# Designing an antibody Fv against a DUF6943 family protein

The target, a DUF6943 family protein from Flammeovirgaceae (possibly one domain of it): MYLIQSYSVNSSLQADFYIQSKGVNAGKPMREPSANCFIVLTDRSQLLPDYFYYMVLAAFNTGIFRKYLSGSVIPFLTQKDFSKALLEYYKRGG

The starting antibody Fv: VH: QVQLVQSGAEVKKPGSSVKVSCKAFGGTNIDLDYSWVRQAPGQGLEWMGRIDPDDGETNYAQKFQGRVTLIADKSTNTAYMELSSLRSEDTAVYYCAGTQGSGGPLYFEIWGQGTMVTVSS VL: DIQMTQSPSSLSASVGDRVTITCRASQGVSRFVAWYQQKPEKAPKSLIYATSYLQSGVPSRFSGSGSGTDFTLTISSLQPEDFATYYCQQIYSLPPTFGGGTKVEIK

This is the structural model for those sequences.
Amino acid sequence: MYLIQSYSVNSSLQADFYIQSKGVNAGKPMREPSANCFIVLTDRSQLLPDYFYYMVLAAFNTGIFRKYLSGSVIPFLTQKDFSKALLEYYKRGG
Amino acid sequence: QVQLVQSGAEVKKPGSSVKVSCKAFGGTNIDLDYSWVRQAPGQGLEWMGRIDPDDGETNYAQKFQGRVTLIADKSTNTAYMELSSLRSEDTAVYYCAGTQGSGGPLYFEIWGQGTMVTVSS
Amino acid sequence: DIQMTQSPSSLSASVGDRVTITCRASQGVSRFVAWYQQKPEKAPKSLIYATSYLQSGVPSRFSGSGSGTDFTLTISSLQPEDFATYYCQQIYSLPPTFGGGTKVEIK
Repeated sequence: MYLIQSYSVNSSLQADFYIQSKGVNAGKPMREPSANCFIVLTDRSQLLPDYFYYMVLAAFNTGIFRKYLSGSVIPFLTQKDFSKALLEYYKRGG
Repeated sequence: QVQLVQSGAEVKKPGSSVKVSCKAFGGTNIDLDYSWVRQAPGQGLEWMGRIDPDDGETNYAQKFQGRVTLIADKSTNTAYMELSSLRSEDTAVYYCAGTQGSGGPLYFEIWGQGTMVTVSS
Repeated sequence: DIQMTQSPSSLSASVGDRVTITCRASQGVSRFVAWYQQKPEKAPKSLIYATSYLQSGVPSRFSGSGSGTDFTLTISSLQPEDFATYYCQQIYSLPPTFGGGTKVEIK
């Protein structure tokens, strides 16, 4: 179980990690926020943040998020398309 | 910012059906799951169901299974809720609500203005 | 289904008061609780997701805490515009379920 949401620069709370939301590298996990990212919050009792971080990184390295990118000028990844891409990655067996 | 705009108020007789529309506006790429939540006068919030416009996948609350039909048209960014066999206890405000994630938690970031449906003889 | 029991059902408070609203889940929902504000004759407005994360544009006087089954919404210094009904919601599993609401009245 996990939740992703758009990053708010006014939040003082640390997320488990971050995901780049814009550019050709959208879907890349990050340890620090940027202006265009999602936060990731896990059910830490069932999904360790570091395990999920590296699973997302592995998915990113296959290029799977690229086919889910939207936008004509600056590519971007929606929260919904991130989840769909990650599910597709998991179904392929990684 | 994405906005949800719903169709106008309806007055219906018992035994009839109602169809409420919810159109999304104002985003560069509108990619929402739509939920329907109703609120009877003076009462709390009650989730009815959700639909994913990408594939038409639905989940309905058990209470409404068999009476509610959700439809979405991704090409027009419009969702519809049809409730059949109306009774007086179906008198409520019906909200559409948007979730930006898919297959995950149903957090309702975006709400339509609501549609009053009155069922009376 | 996971039941959300919200208390109190109503309260009256003065401008500047600290207000605490509680919500209890019938089974564990981890950190996955949201809070909404609804003013009379208006749609609900999202305030907080995942227990403690403020939605964009929500004033910092709102905060949330809890985990597992017990959750709170706190308004640190009640303002006149905070007159509303507040709902918790578990977002952990289908069907998502709401608490019964807490009506906050400003004296």

HC and LC mark the antibody's heavy and light chains, each numbered sequentially; residues without a chain label belong to the target. All structures and outcomes here are computed, and none is measured.

The site has two sides. HC loops meet a helix bearing Gln79, Lys80, Asp81 and Lys84. The LC, helped by CDR-H3, covers strand residues Leu3, Gln5, Ile39 and Leu41, along with nearby Met1 and Asp43. The starting design is the first running best.

## Candidate 1

What do HC Gln100Tyr, Gly101Asn and Ser102Tyr do in CDR-H3?

Result: Predicted affinity rises, and this becomes the running best. HC Ser102 packed only on Lys80, whereas tyrosine also reaches Ser83 and Lys84. HC Tyr100 keeps the packing on Gln79, and HC Asn101 makes only glancing contact. Broader coverage of the helix may outweigh a lost salt bridge between HC Asp31 and Lys80, though no change is tested alone.

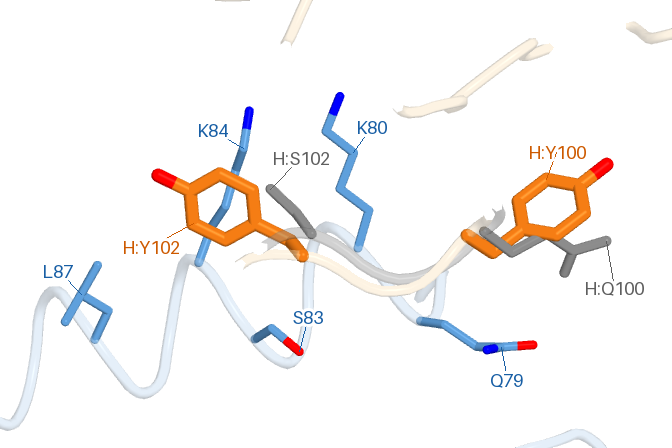
HC Ser102Tyr and Gln100Tyr near Gln79, Lys80, Ser83 and Lys84, with old side chains gray, new ones orange and target residues blue. Here and below, any dashes link polar atoms that lie close in one sampled model; the text goes by what most predictions agree on, which may be fewer bonds.

## Candidate 2

What follows from HC Asp31Asn in CDR-H1 and HC Glu57Lys in CDR-H2?

Result: There is a predicted gain, and both changes carry forward. HC Asn31 keeps the hydrogen bond to Thr78 and adds packing there, while shedding a negative charge that lay near Asp81. Less repulsion is a plausible reason, but HC 57, which has no steady contact with either side chain, could also contribute.

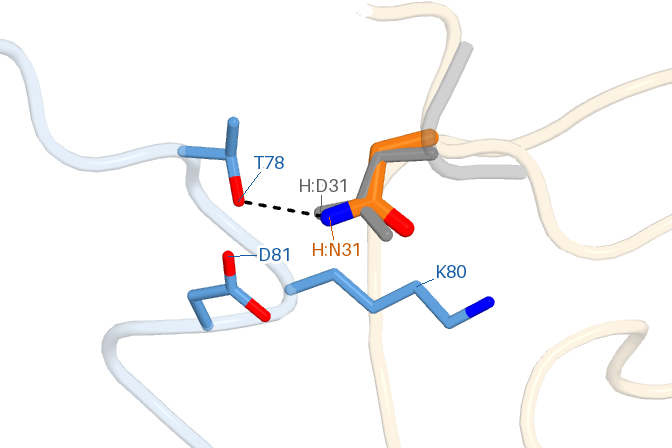
HC Asp31Asn beside Thr78, Lys80 and Asp81.

## Candidate 3

Does LC Val33Leu in CDR-L1 matter?

Result: Predicted affinity is about the same, so the running best stays. Neither hydrophobic side chain makes steady contact with the target.

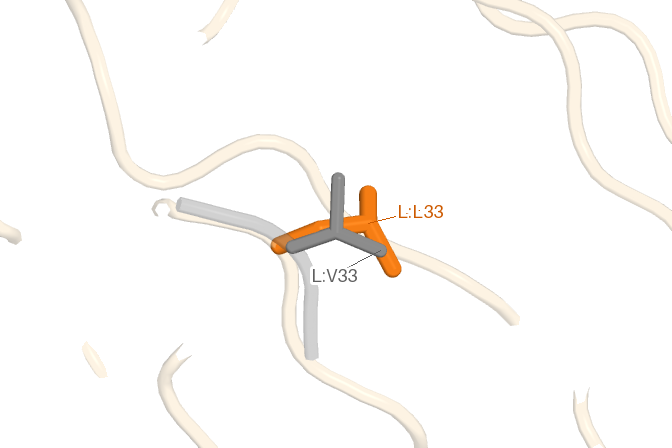
LC Val33Leu, with no target residue close enough to draw.

## Candidate 4

How do HC Asp54Asn, Tyr100Pro and Tyr102His fare with LC Ser30Ile?

Result: Predicted affinity falls sharply, and the candidate is dropped. Its pose is uncertain, so only the old contacts offer clues. In CDR-H2, HC Asp54 paired with Lys80 and Lys84, which takes a negative charge. HC Tyr100 shared a backbone hydrogen bond with Lys80 that proline could disrupt, HC Tyr102 lay along the helix, and LC Ser30 hydrogen-bonded to Asp43, as isoleucine's side chain cannot.

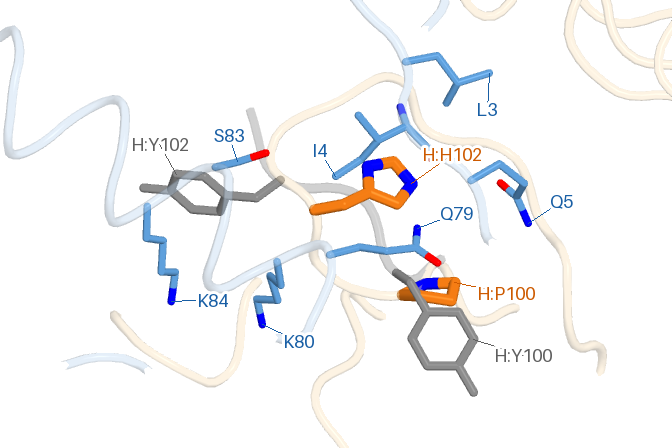
HC Tyr102His and Tyr100Pro laid onto the earlier pose, near Gln79, Lys80, Ser83 and Lys84.

## Candidate 5

What happens with HC Gly103Pro in CDR-H3?

Result: Predicted affinity holds level, and the change is not kept. Proline packs on Ser83 where glycine had no steady contact, but HC Tyr102 loses its packing on Lys80 and Ser83. The effects may cancel.

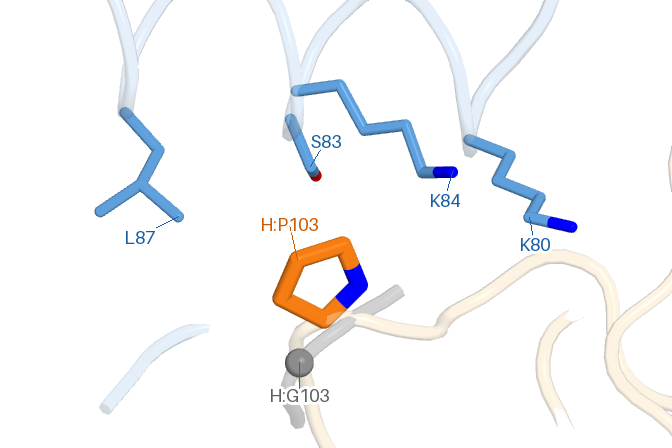
HC Gly103Pro near Lys80, Ser83, Lys84 and Leu87.

## Candidate 6

What comes of pairing HC Asp52Asn in CDR-H2 with HC Tyr102Val?

Result: A large predicted loss leaves the running best in place. HC Asp52 formed salt bridges with Lys80 and Lys84; neutral asparagine makes no steady contact. The short valine packs on Lys80 but gives up Ser83, Lys84 and Leu87. Both changes probably loosen the hold on the helix.

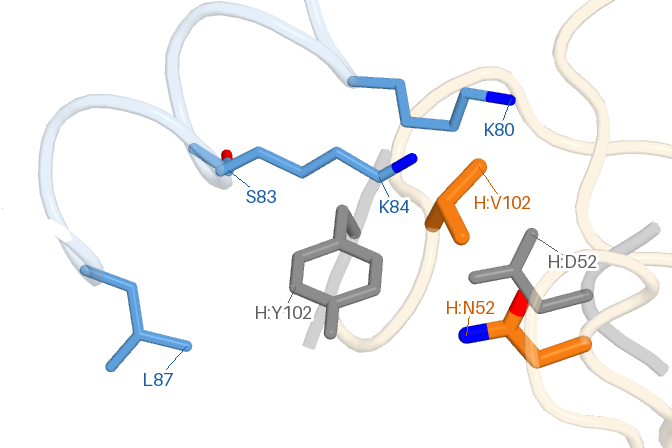
HC Tyr102Val and Asp52Asn near Lys80, Ser83, Lys84 and Leu87.

## Candidate 7

What is the effect of HC Asn31Pro, Tyr102Glu and Pro105Thr with LC Arg31Tyr?

Result: Predicted affinity is far lower, and nothing is kept. No reliable pose emerges. The original residues served both sides of the site: HC Asn31 hydrogen-bonded to Thr78, HC Tyr102 covered the helix, HC Pro105 rested on Met1, Tyr2 and Leu3, and LC Arg31 paired with Asp16. Any of these replacements could be responsible.

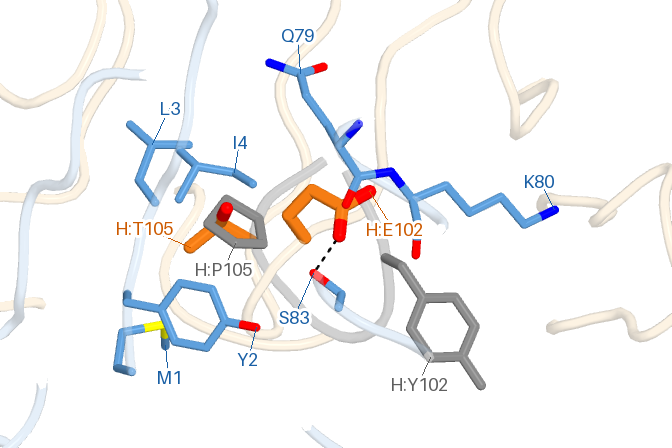
HC Tyr102Glu and Pro105Thr near Met1, Tyr2, Leu3, Lys80 and Ser83.

## Candidate 8

What if HC Asn31Gly accompanies LC Ser30Leu, Arg31Asn and Phe32Gly in CDR-L1?

Result: The predicted loss is large, and the candidate is set aside. The model cannot place it with confidence. The changes remove the side chains that bonded to Thr78, Asp43 and Asp16, along with the LC Phe32 ring that packed on Met1, Tyr2, Leu3, Thr42 and Asp43. Glycine offers nothing to fill that space.

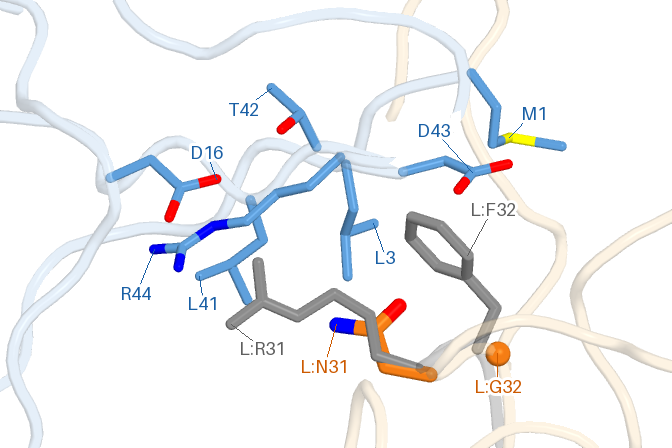
LC Arg31Asn and Phe32Gly laid onto the earlier pose, near Met1, Leu3, Asp16 and Asp43.

## Candidate 9

How does HC Asp33Glu in CDR-H1 compare?

Result: Predicted affinity barely moves, and aspartate stays. The longer glutamate packs on Lys80, which aspartate only grazes in the running best, but it forms no salt bridge.

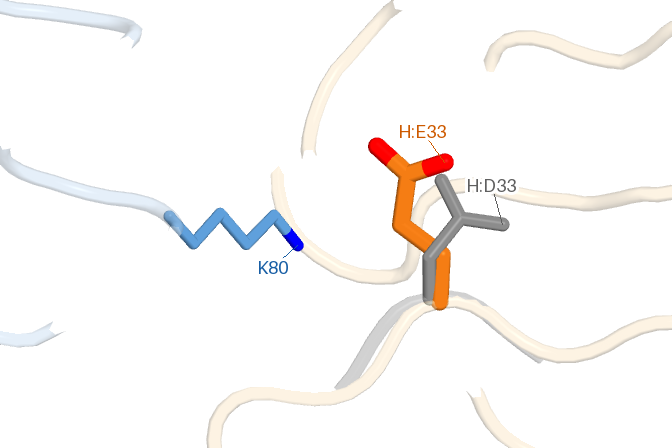
HC Asp33Glu beside Lys80.

## Candidate 10

What do LC Phe32Met, Tyr49Lys and Tyr53His do together?

Result: Predicted affinity falls steeply, so the running best stands. The new pose is unreliable. Besides replacing the LC Phe32 ring, the changes remove framework LC Tyr49 from Leu3, Gln5 and Ile39, and CDR-L2's Tyr53 from Leu13, Ile39 and Leu41. This largely hydrophobic surface probably suits broad rings better than a charged lysine or a smaller, polar histidine.

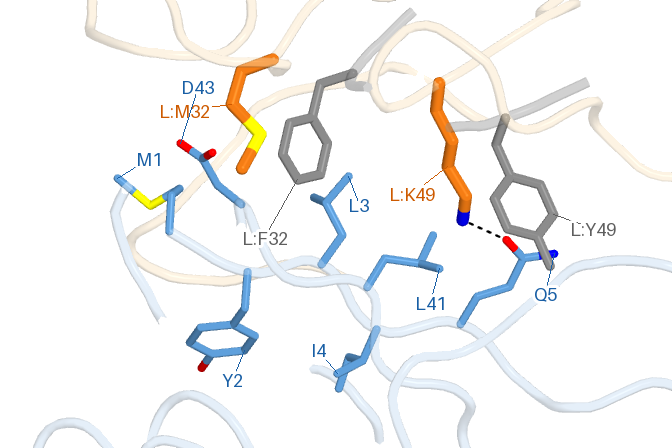
LC Phe32Met and Tyr49Lys near Met1, Leu3, Gln5, Leu41 and Asp43.

## Candidate 11

Where does HC Ile30Thr in CDR-H1 lead?

Result: Predicted affinity is higher, making this the running best. Neither side chain steadily touches the target. However, neighboring HC Asn29 leaves Ser70 and Phe76 to pack on Thr78 and hydrogen-bond to Gln79, and HC Asn101 gains a hydrogen bond to the Ile4 backbone. The benefit seems indirect, perhaps through loop shape.

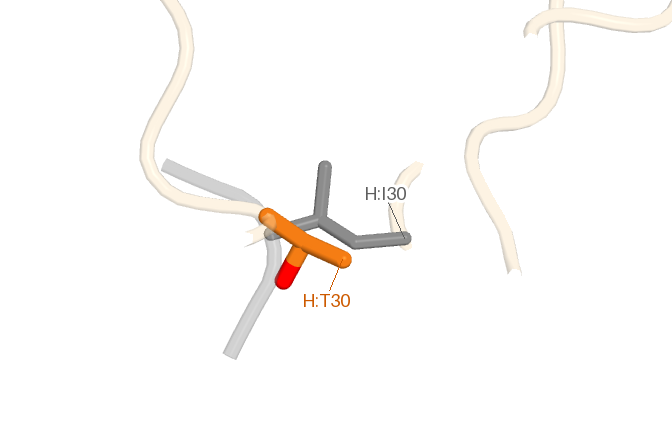
HC Ile30Thr, with no target residue within drawing range.

## Candidate 12

How do HC Pro53Gly, Tyr100Trp and Tyr102Phe perform with LC Tyr92Phe?

Result: They bring a large predicted loss and are discarded. HC Phe102 keeps Lys80 but loses Ser83 and Lys84. HC Trp100 still packs on Gln79 but lacks the backbone bond to Lys80, and HC Gly53 may loosen CDR-H2. In CDR-L3, LC Phe92 stays on Met1 but has no hydroxyl to bond with Asp43 and Gln46. Keeping rings aromatic is not enough in this combination.

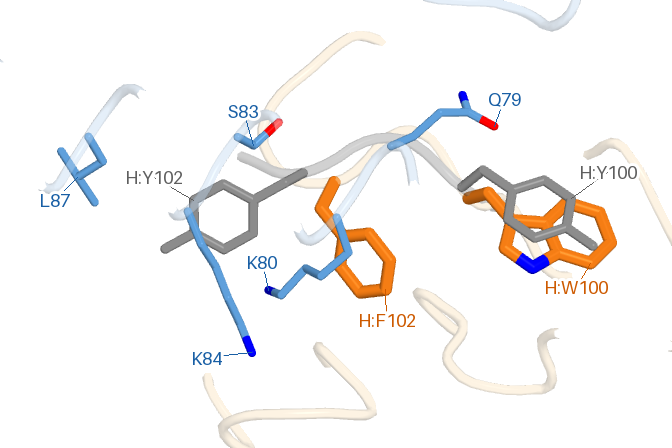
HC Tyr102Phe and Tyr100Trp near Gln79, Lys80, Ser83 and Lys84.

## Candidate 13

What follows from HC Tyr100Arg and Pro105Ala with LC Ser52Phe and Ile91Pro?

Result: Predicted affinity is much lower, and the running best is unchanged. HC Ala105 only brushes Met1, Tyr2 and Leu3, where proline packed. HC Arg100 makes a backbone hydrogen bond to Gln79 but loses the packing there and the bond to Lys80. The LC positions had only faint contacts, so lost CDR-H3 packing is a likely contributor.

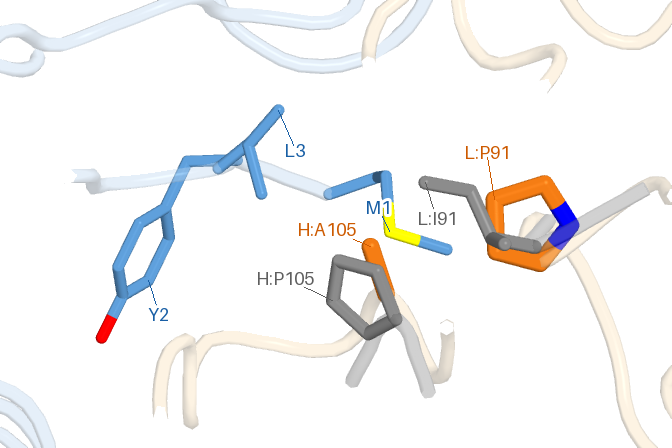
HC Pro105Ala and LC Ile91Pro near Met1, Tyr2 and Leu3.

## Candidate 14

What happens when HC Asp54Ile joins HC Tyr107Phe in CDR-H3?

Result: Predicted affinity falls a long way, and neither change is kept. HC Phe107 packs on Gln5 as tyrosine did, but HC Ile54 gives up the salt bridges to Lys80 and Lys84. That points to the lost charge, whose attraction to the lysines apparently outweighs repulsion from Asp81.

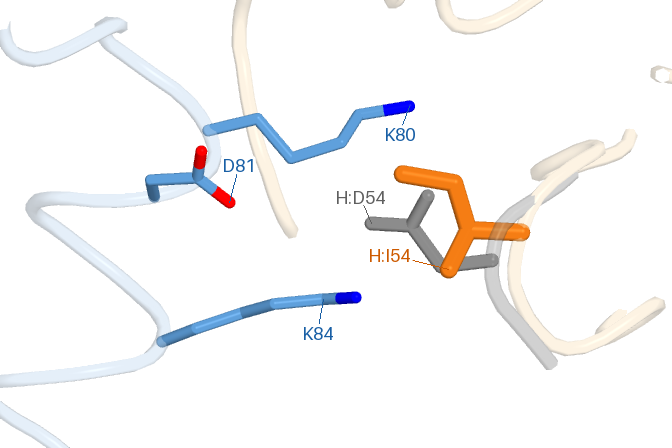
HC Asp54Ile near Lys80, Asp81 and Lys84.

## Candidate 15

How does the design respond to LC Phe32Leu and Tyr49Gln?

Result: With a large predicted loss, the candidate is dropped. LC Leu32 barely reaches Met1 and Leu3 and loses the packing on Thr42 and Asp43. LC Gln49 keeps Gln5 but leaves Leu3 and Ile39. As candidate 10 suggests, this surface seems to need broad side chains.

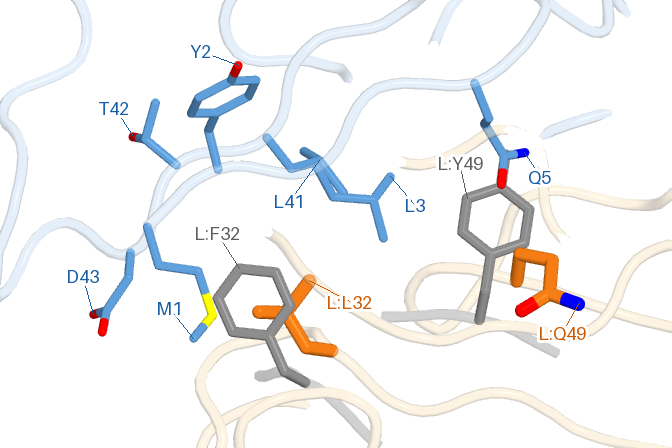
LC Tyr49Gln and Phe32Leu near Met1, Leu3, Gln5, Thr42 and Asp43.

## Candidate 16

What do HC Thr99Asn and Gly103Pro in CDR-H3 do alongside LC Val33Leu?

Result: Predicted affinity is essentially unchanged, and the running best stays. HC 99 and LC 33 remain without steady contacts, and HC Pro103 skims Ser83. New contacts from HC Asn31 to Lys80 and HC Asn101 to Ile4 may offset the helix packing lost by HC Tyr102.

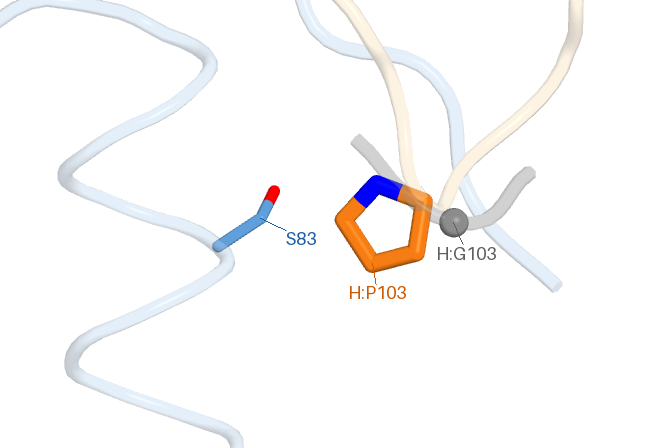
HC Gly103Pro beside Ser83.

## Candidate 17

What about HC Thr99Asn, Gly103Pro and Leu106Phe with LC Val33Leu?

Result: Predicted affinity rises, and all four changes enter the running best. Only HC Leu106Phe separates this from candidate 16, so it makes the difference in this setting. Yet neither side chain at that CDR-H3 position has steady target contact. The ring may support the loop: HC Tyr102 now keeps its packing on Lys80 and Lys84 and trades packing on Ser83 for a backbone hydrogen bond.

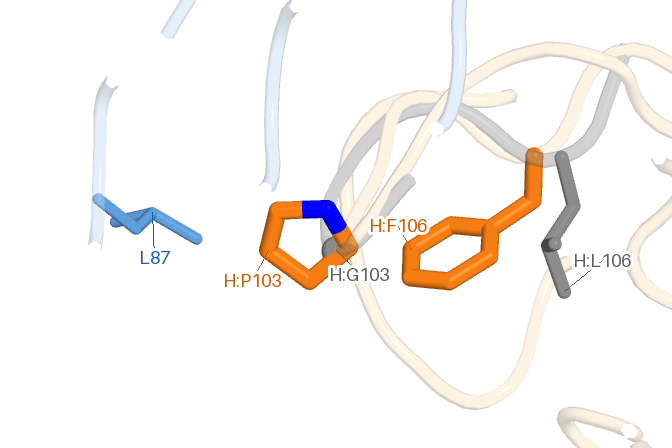
HC Gly103Pro and Leu106Phe, with Leu87.

## Candidate 18

What is the effect of HC Asn101Phe with LC Tyr49Asn?

Result: Predicted affinity is far lower, and the candidate is not kept. HC Phe101 packs on Tyr2, Ile4, Gln79 and Ser83, but loses asparagine's hydrogen bond to the Ile4 backbone. LC Asn49 hydrogen-bonds to Gln5 but abandons Leu3, Ile39 and Leu41. The new contacts apparently cannot replace the old, and either change may be responsible.

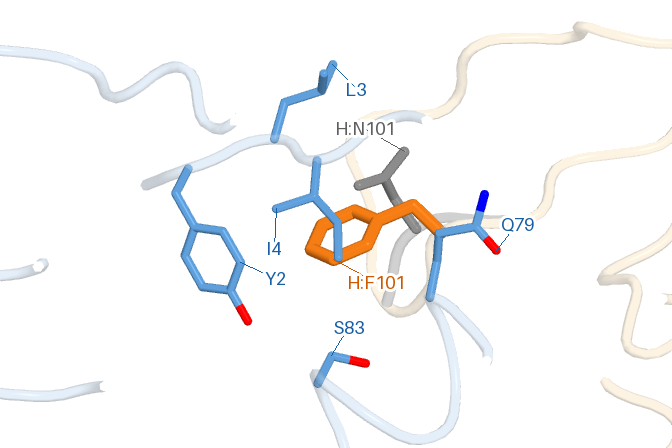
HC Asn101Phe near Tyr2, Leu3, Ile4, Gln79 and Ser83.

## The final design

Candidate 17 is the overall best, with a confidently modelled interface and much higher predicted affinity than the start. It carries HC Ile30Thr, Asp31Asn, Glu57Lys, Thr99Asn, Gln100Tyr, Gly101Asn, Ser102Tyr, Gly103Pro and Leu106Phe, plus LC Val33Leu.

Its sequence: VH: QVQLVQSGAEVKKPGSSVKVSCKAFGGTNTNLDYSWVRQAPGQGLEWMGRIDPDDGKTNYAQKFQGRVTLIADKSTNTAYMELSSLRSEDTAVYYCAGNYNYPGPFYFEIWGQGTMVTVSS VL: DIQMTQSPSSLSASVGDRVTITCRASQGVSRFLAWYQQKPEKAPKSLIYATSYLQSGVPSRFSGSGSGTDFTLTISSLQPEDFATYYCQQIYSLPPTFGGGTKVEIK

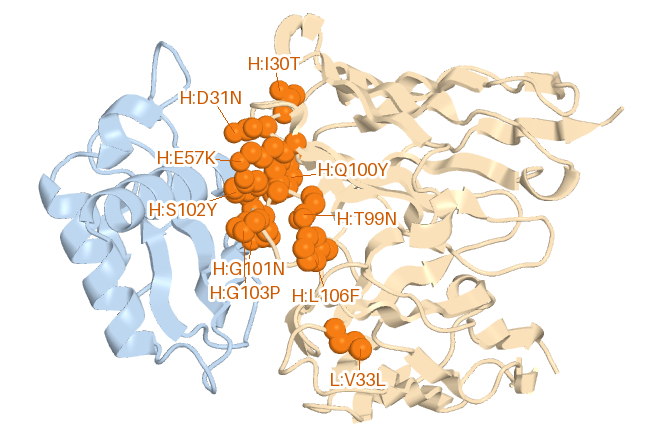
The final complex, with the target pale blue, the binder pale orange and side chains that differ from the start as orange spheres.

## What this target wants

On the helix, the predictions favor aspartates at HC 52 and 54 facing Lys80 and Lys84, a neutral hydrogen-bonding residue at HC 31 near Thr78 and Asp81, and tyrosines at HC 100 and 102 covering Gln79 through Leu87.

Across the strands and adjoining loops, they favor aromatic rings at LC 32, 49 and 53, proline at HC 105, and polar partners: HC Asn101 for the Ile4 backbone, LC Ser30 for Asp43 and LC Arg31 for Asp16. HC Thr30 and Phe106 appear to help without steady target contact.

The predictions argue against neutralizing the CDR-H2 aspartates, shrinking the interface rings or trading established hydrogen bonds for bulk. Those losses all come from combined changes, so the evidence is firmer for these groups than for any single position.